Substitutions in a minibinder against 4-carboxymuconolactone decarboxylase

The target was 4-carboxymuconolactone decarboxylase from Alphaproteobacteria.

Target sequence: MSRLDFDENAFFQAGKEVWFEMRGPAVAQKAMDEAAQHEMTRDLRQFLFEHCFGAVWNRPGLERVTRSTITISVLTALGRTEELKSHIRMGLNNGLTREELKEIFLHVGVYAGVPTAVAAVRAAMEVFAELDKPAG

Starting binder: SEEIEEALAAFKPLFIAIPRDAAERLGVDPDAPETKAFIENSWEFLAAVIRGEGFTEEDKEEFFRMA

Structure prediction before any mutation:
Amino acid sequence: MSRLDFDENAFFQAGKEVWFEMRGPAVAQKAMDEAAQHEMTRDLRQFLFEHCFGAVWNRPGLERVTRSTITISVLTALGRTEELKSHIRMGLNNGLTREELKEIFLHVGVYAGVPTAVAAVRAAMEVFAELDKPAG
Amino acid sequence: SEEIEEALAAFKPLFIAIPRDAAERLGVDPDAPETKAFIENSWEFLAAVIRGEGFTEEDKEEFFRMA
């Protein structure tokens, strides 16, 4: 047995659409399939699609790129490097440029400290290196 | 603990407003019995995570990572 089922209600479908657009379909599908292998991770993904992505990220009051900027800023300040790398990828997919990411890290460094900004730049450079690799 | 239960009681109305608003945007009646049940079950799941009922600290970290 390799996969548990999701409850594909309207709230779930709305969140899945948002998240798949941000992650890219192939990577998102793999992550969803991995989450489905265990009851706990299936339930966490279910909740995240219904609420985080389906009820907050899709709200019209902020542009998606603005939501990415906020998320990246919070993760930078918290020093959450692995989550930060994931959201840098999604931020680029949502319309952030690499130059805008530099501006974000500089700005956060003013308020959260220079070492925080340096760690974020290093995380971003790792993401850029991965993205710049030839596909084939 | 008593602090966790006080925080949950204060947070619940704020949480519930969010999926009700989402229901309206989706064309789902937020006052339909099945929608109310969905929202309450969602709250019960979140509260269980916060209380640590069947969730370890590592599970809470995984939740954050998956977001």

All structures, and every verdict on whether a substitution raised, lowered or preserved binding, were computed rather than measured.

1. F38H, in the binder's second helix, was predicted to strengthen binding over the starting design. The phenylalanine had rested against target F11, E50 and H51. Histidine gave up H51 but kept the other two and formed a hydrogen bond to E50, while binder L26 reached target A14. A polar ring probably suited the neighboring carboxylate better. This mutant became the working design.

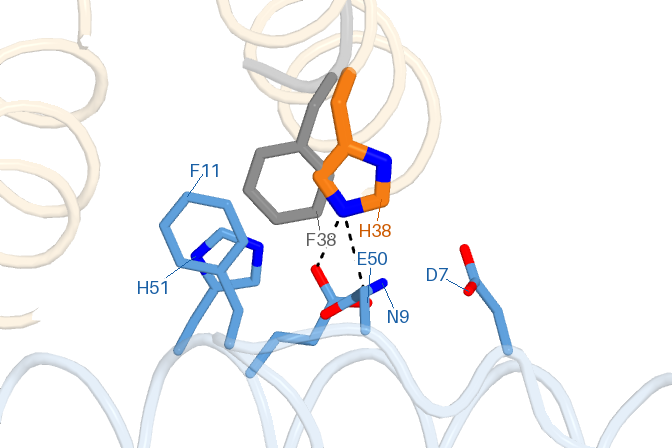
F38H beside target D7, N9, F11, E50 and H51, with the old side chain gray, the new one orange and target residues blue. Only one of the repeated predictions is pictured each time, with dashes for its possible hydrogen bonds; a bond that most other predictions lack is treated as absent in the text.

2. V28L, in the loop after the first helix, was predicted to be tolerated, without benefit. Valine had only grazed target A10. Leucine reached target F11, but binder L26 lost target A14, so the gain and loss may have canceled. V28 stayed.

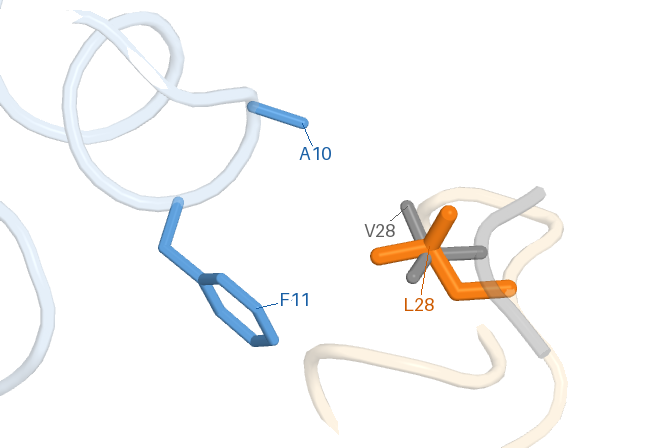
V28L with target A10 and F11.

3. L46N/E61Q, in the second and third helices, was predicted to weaken binding sharply and was discarded. Binder L46 had lain against target F47, and E61 had formed a salt bridge with target R80. The mutant could not be placed reliably on the target. Losing a hydrophobic contact and a charge pair was a plausible cause, though neither substitution was tested alone.

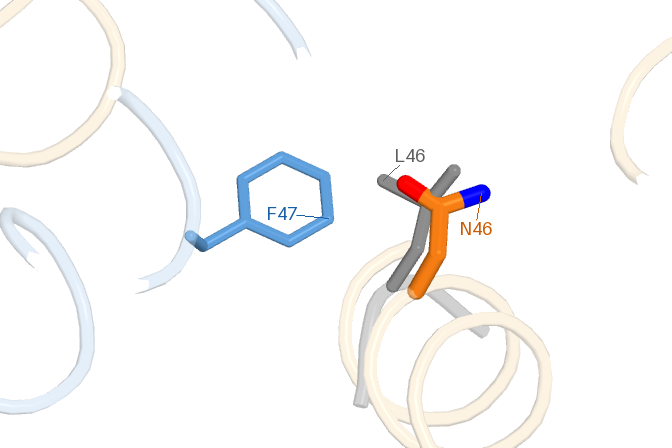
The L46N site with target F47.

4. L26A/L46V scored far below the working design and was dropped. In the first helix, binder L26 had covered target A10, F11 and A14, while L46 had met target F47. No dependable binding arrangement emerged. Both replacements were shorter and may have left those nonpolar surfaces poorly covered.

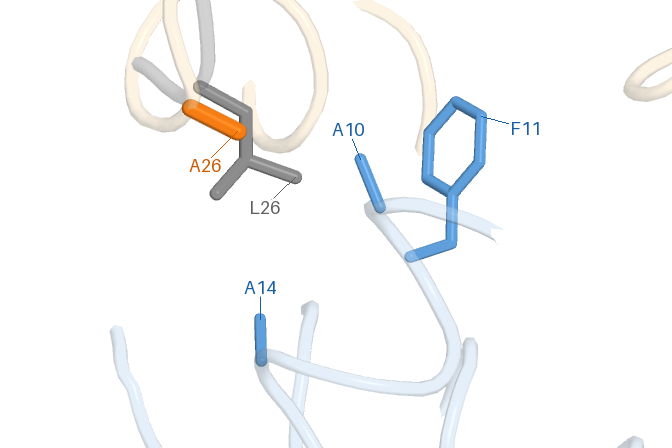
The L26A site with target A10, F11 and A14.

5. L26I/H38Q was expected to reduce affinity greatly and was not kept. Both original residues had touched target F11, with H38 also hydrogen-bonding to target E50. Isoleucine branches closer to the backbone and glutamine lacks a ring, so either might have spoiled the fit, but the mutant's placement was too uncertain to tell.

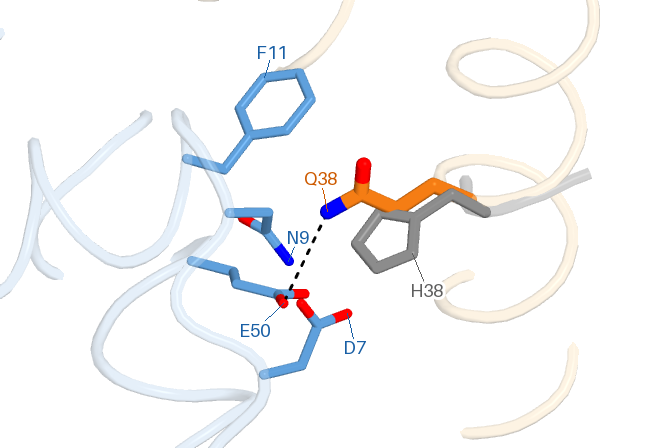
The H38Q site with target D7, N9, F11 and E50.

6. P19N/A22F, both in the first helix, was predicted to boost binding greatly. Where proline had simply leaned on target H51, asparagine formed a hydrogen bond to it. Phenylalanine kept alanine's contacts with target F11 and A55 and extended to A14 and G54. Binder I39 also gained target F11, although binder R25 lost its hydrogen bonds to target A55 and N58, and L26 lost target A14. Fuller packing, the new bond and removal of a helix-straining proline could each have contributed. The pair entered the working design together.

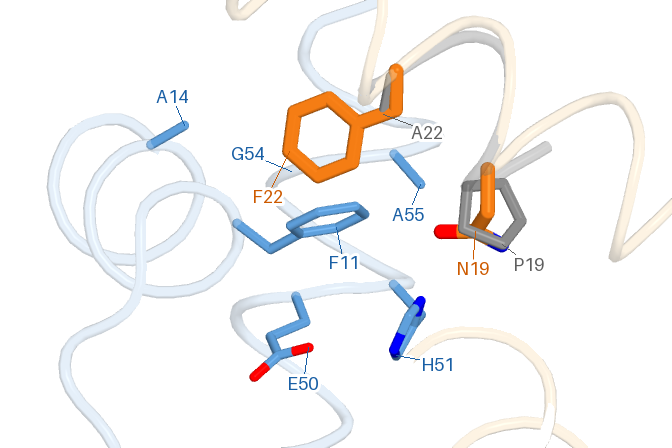
P19N/A22F among target F11, A14, E50, H51, G54 and A55.

7. R25K, in the first helix, was expected to leave affinity about the same. Arginine had lain against target R59, bringing two positive charges close. Lysine exchanged that contact for a hydrogen bond to the backbone of target N58, apparently an even trade. R25 was retained.

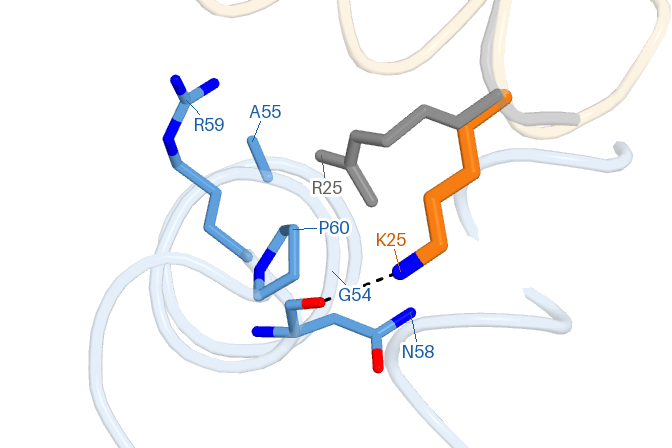
R25K near target G54, A55, N58, R59 and P60.

8. F15R, in the first helix, was predicted to be severely damaging. The phenylalanine had nestled against target F47 and H51, whereas arginine offered only a hydrogen bond to the H51 backbone. Binder F22 gained target E50, but binder I39 and D59 lost target F11 and M40, respectively. A flexible, charged side chain seemed a poor replacement for aromatic packing, and F15 stayed.

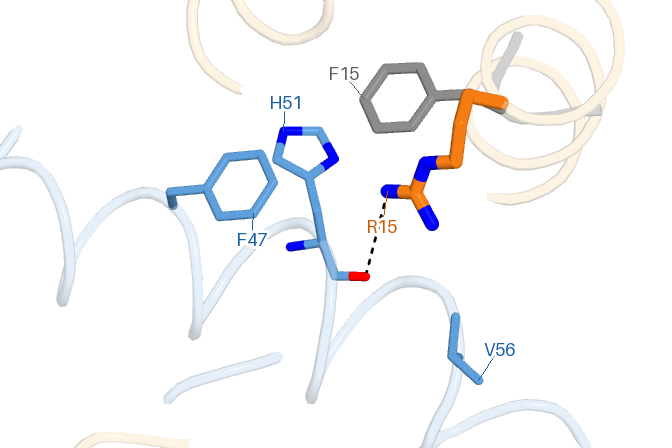
F15R with target F47, H51 and V56.

9. E61L, in the third helix, scored level with the working design and was not adopted. Glutamate had paired with target R80 but also sat near the like-charged target E83. Leucine scarcely reached either, and binder F64 lost a contact with target L75. Removing an attraction and a repulsion together may have left little net change.

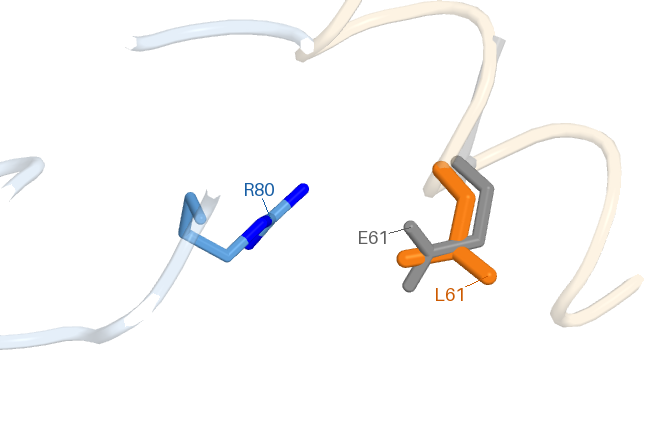
E61L with target R80.

10. V28T was predicted to preserve binding. The loop valine's marginal contact with target A10 gave way to no consistent contact, while binder N19 picked up target F11. As with V28L, this position appeared too peripheral to matter much. Valine was kept.

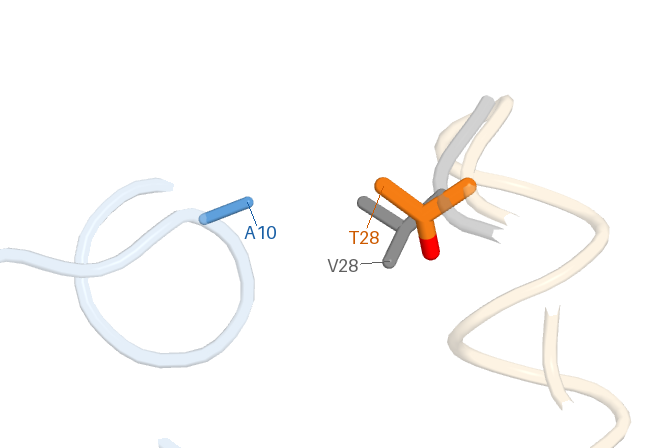
V28T with target A10.

11. M66Y/A67Y, at the binder's C-terminus, was predicted to diminish binding and was rejected. Methionine had fitted against target T41, L44 and R45; Y66 met target A35 instead, keeping the backbone hydrogen bond to R45. Y67 still touched target L48 but lost alanine's backbone hydrogen bond to target H87. Contacts shifted elsewhere too: among other changes, binder F55 gained target L44, binder F63 lost target F47, and the salt bridge to target R80 broke. The added bulk may have forced the binder to reseat, though neither tyrosine could be blamed individually.

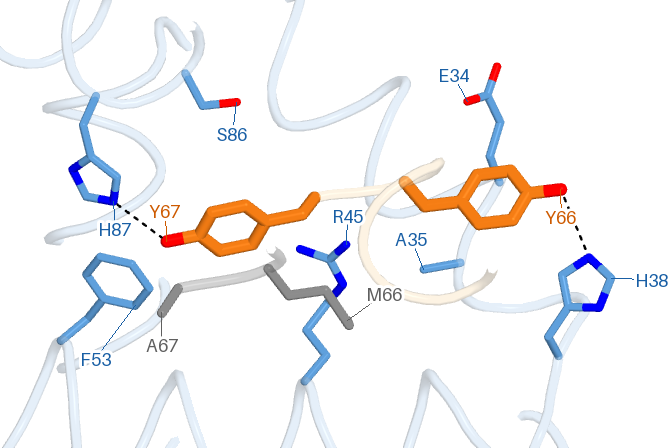
M66Y/A67Y, with the old binder overlaid on the new pose, near target residues including A35, R45, F53 and H87.

12. I18V/E61L was predicted to be tolerated, with no advantage, and was left out. In the first helix, the smaller valine maintained isoleucine's contact with target A55, which probably explained its lack of effect. L61 again gave up the salt bridge to target R80, and binder F64 again lost target L75.

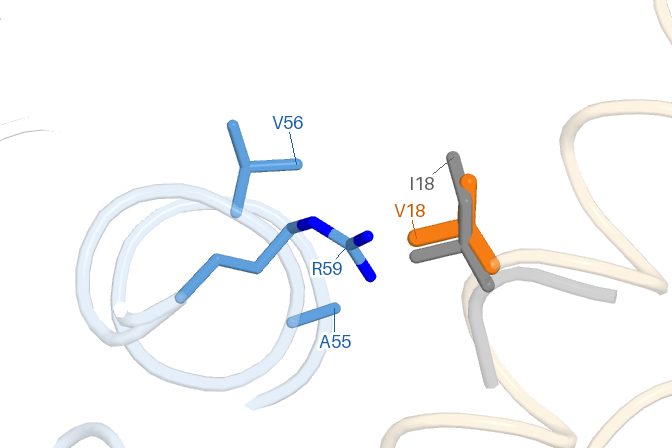
I18V with target A55, V56 and R59.

13. L26S was expected to reduce affinity. Leucine had covered target A10 and F11, while serine merely brushed target A14. A new contact between binder F22 and target E50 did not compensate. The result suggested that this patch needed a sizable nonpolar partner, consistent with L26A/L46V. L26 remained.

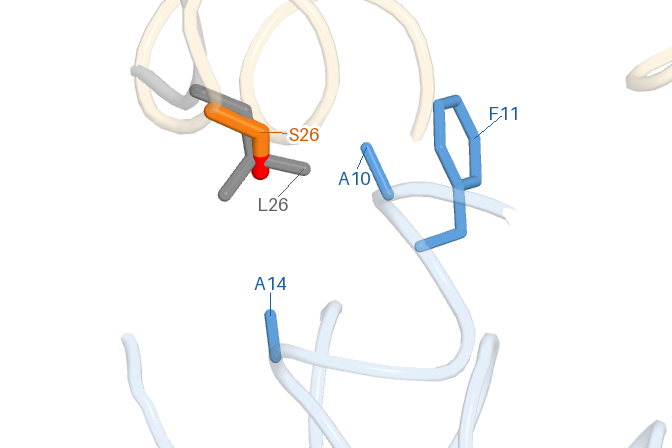
L26S with target A10, F11 and A14.

14. R65N, in the third helix, scored about the same as the working design. Arginine had rested on target E83 without a salt bridge. Asparagine only skimmed target E82 and E83, and binder F64 lost target L75. These contacts seemed to contribute little, and the substitution was not carried forward.

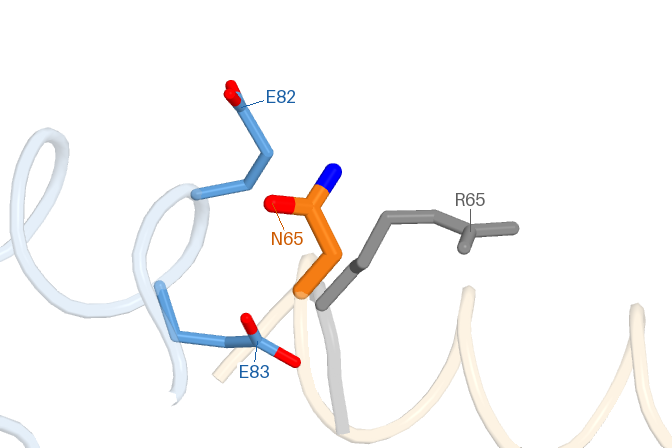
R65N with target E82 and E83.

15. A67L, at the binder's last residue, was predicted to leave binding essentially unchanged. Leucine preserved both the contact with target L48 and the backbone hydrogen bond to target H87, and also reached target C52. The contacts did not explain why the extra packing brought no benefit. A67 stayed.

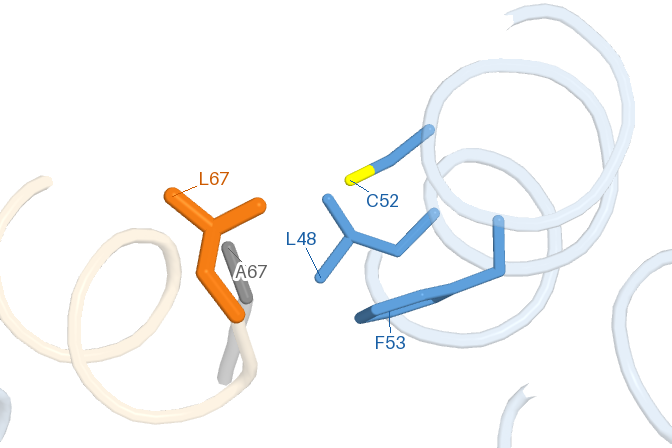
A67L with target L48, C52 and F53.

16. S42N, in the second helix, was expected to enhance affinity. Serine had touched and hydrogen-bonded to target H51. Asparagine instead lay against target F47 and bonded to target E50, joining binder H38 at that carboxylate. Binder R25 also gained a hydrogen bond to the backbone of target N58 and a contact with target P60. The longer amide probably reached a more favorable partner, and the substitution was adopted.

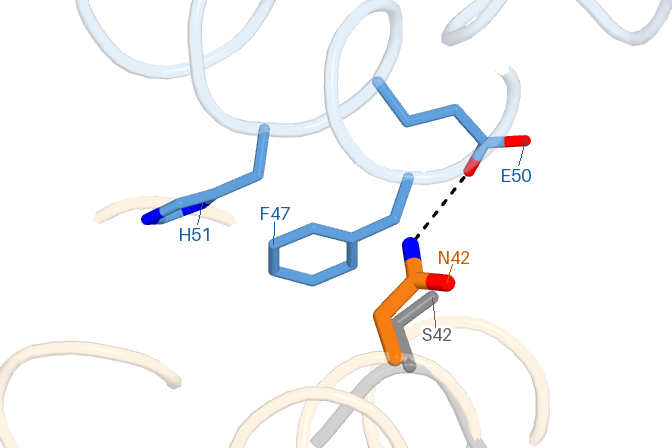
S42N with target F47, E50 and H51.

The best design overall carried P19N/A22F/F38H/S42N. It scored far above the starting binder, and its interface was predicted with confidence.

Final binder: SEEIEEALAAFKPLFIAINRDFAERLGVDPDAPETKAHIENNWEFLAAVIRGEGFTEEDKEEFFRMA

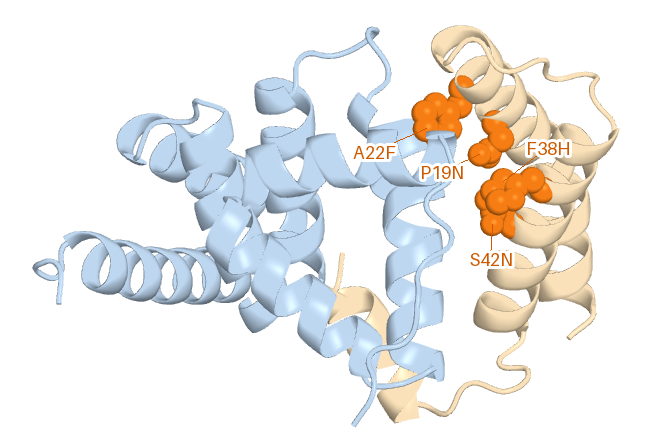
The final complex, with the target pale blue, the binder pale orange and the side chains of P19N/A22F/F38H/S42N as orange spheres.

For this target, the predictions favored nonpolar coverage of two surfaces. Around target F47 and H51, that meant an aromatic residue at binder position 15, with F45, L46 and F63 also lining F47. Around target F11, it meant leucine at 26 and a large ring at 22, the latter tested only alongside N19. They also favored hydrogen-bonding side chains facing the polar residues between these surfaces: binder H38 and N42 for target E50, and binder N19 for target H51.

Binder positions 18, 25, 28, 61 and 65 each accepted a substitution without predicted gain, as did position 67 with leucine, and the salt bridge to target R80 appeared dispensable. The predictions argued against arginine at 15, a small polar residue at 26 and paired tyrosines at 66 and 67. They also strongly disfavored every double substitution that replaced L46 or H38, although the individual costs remained unresolved.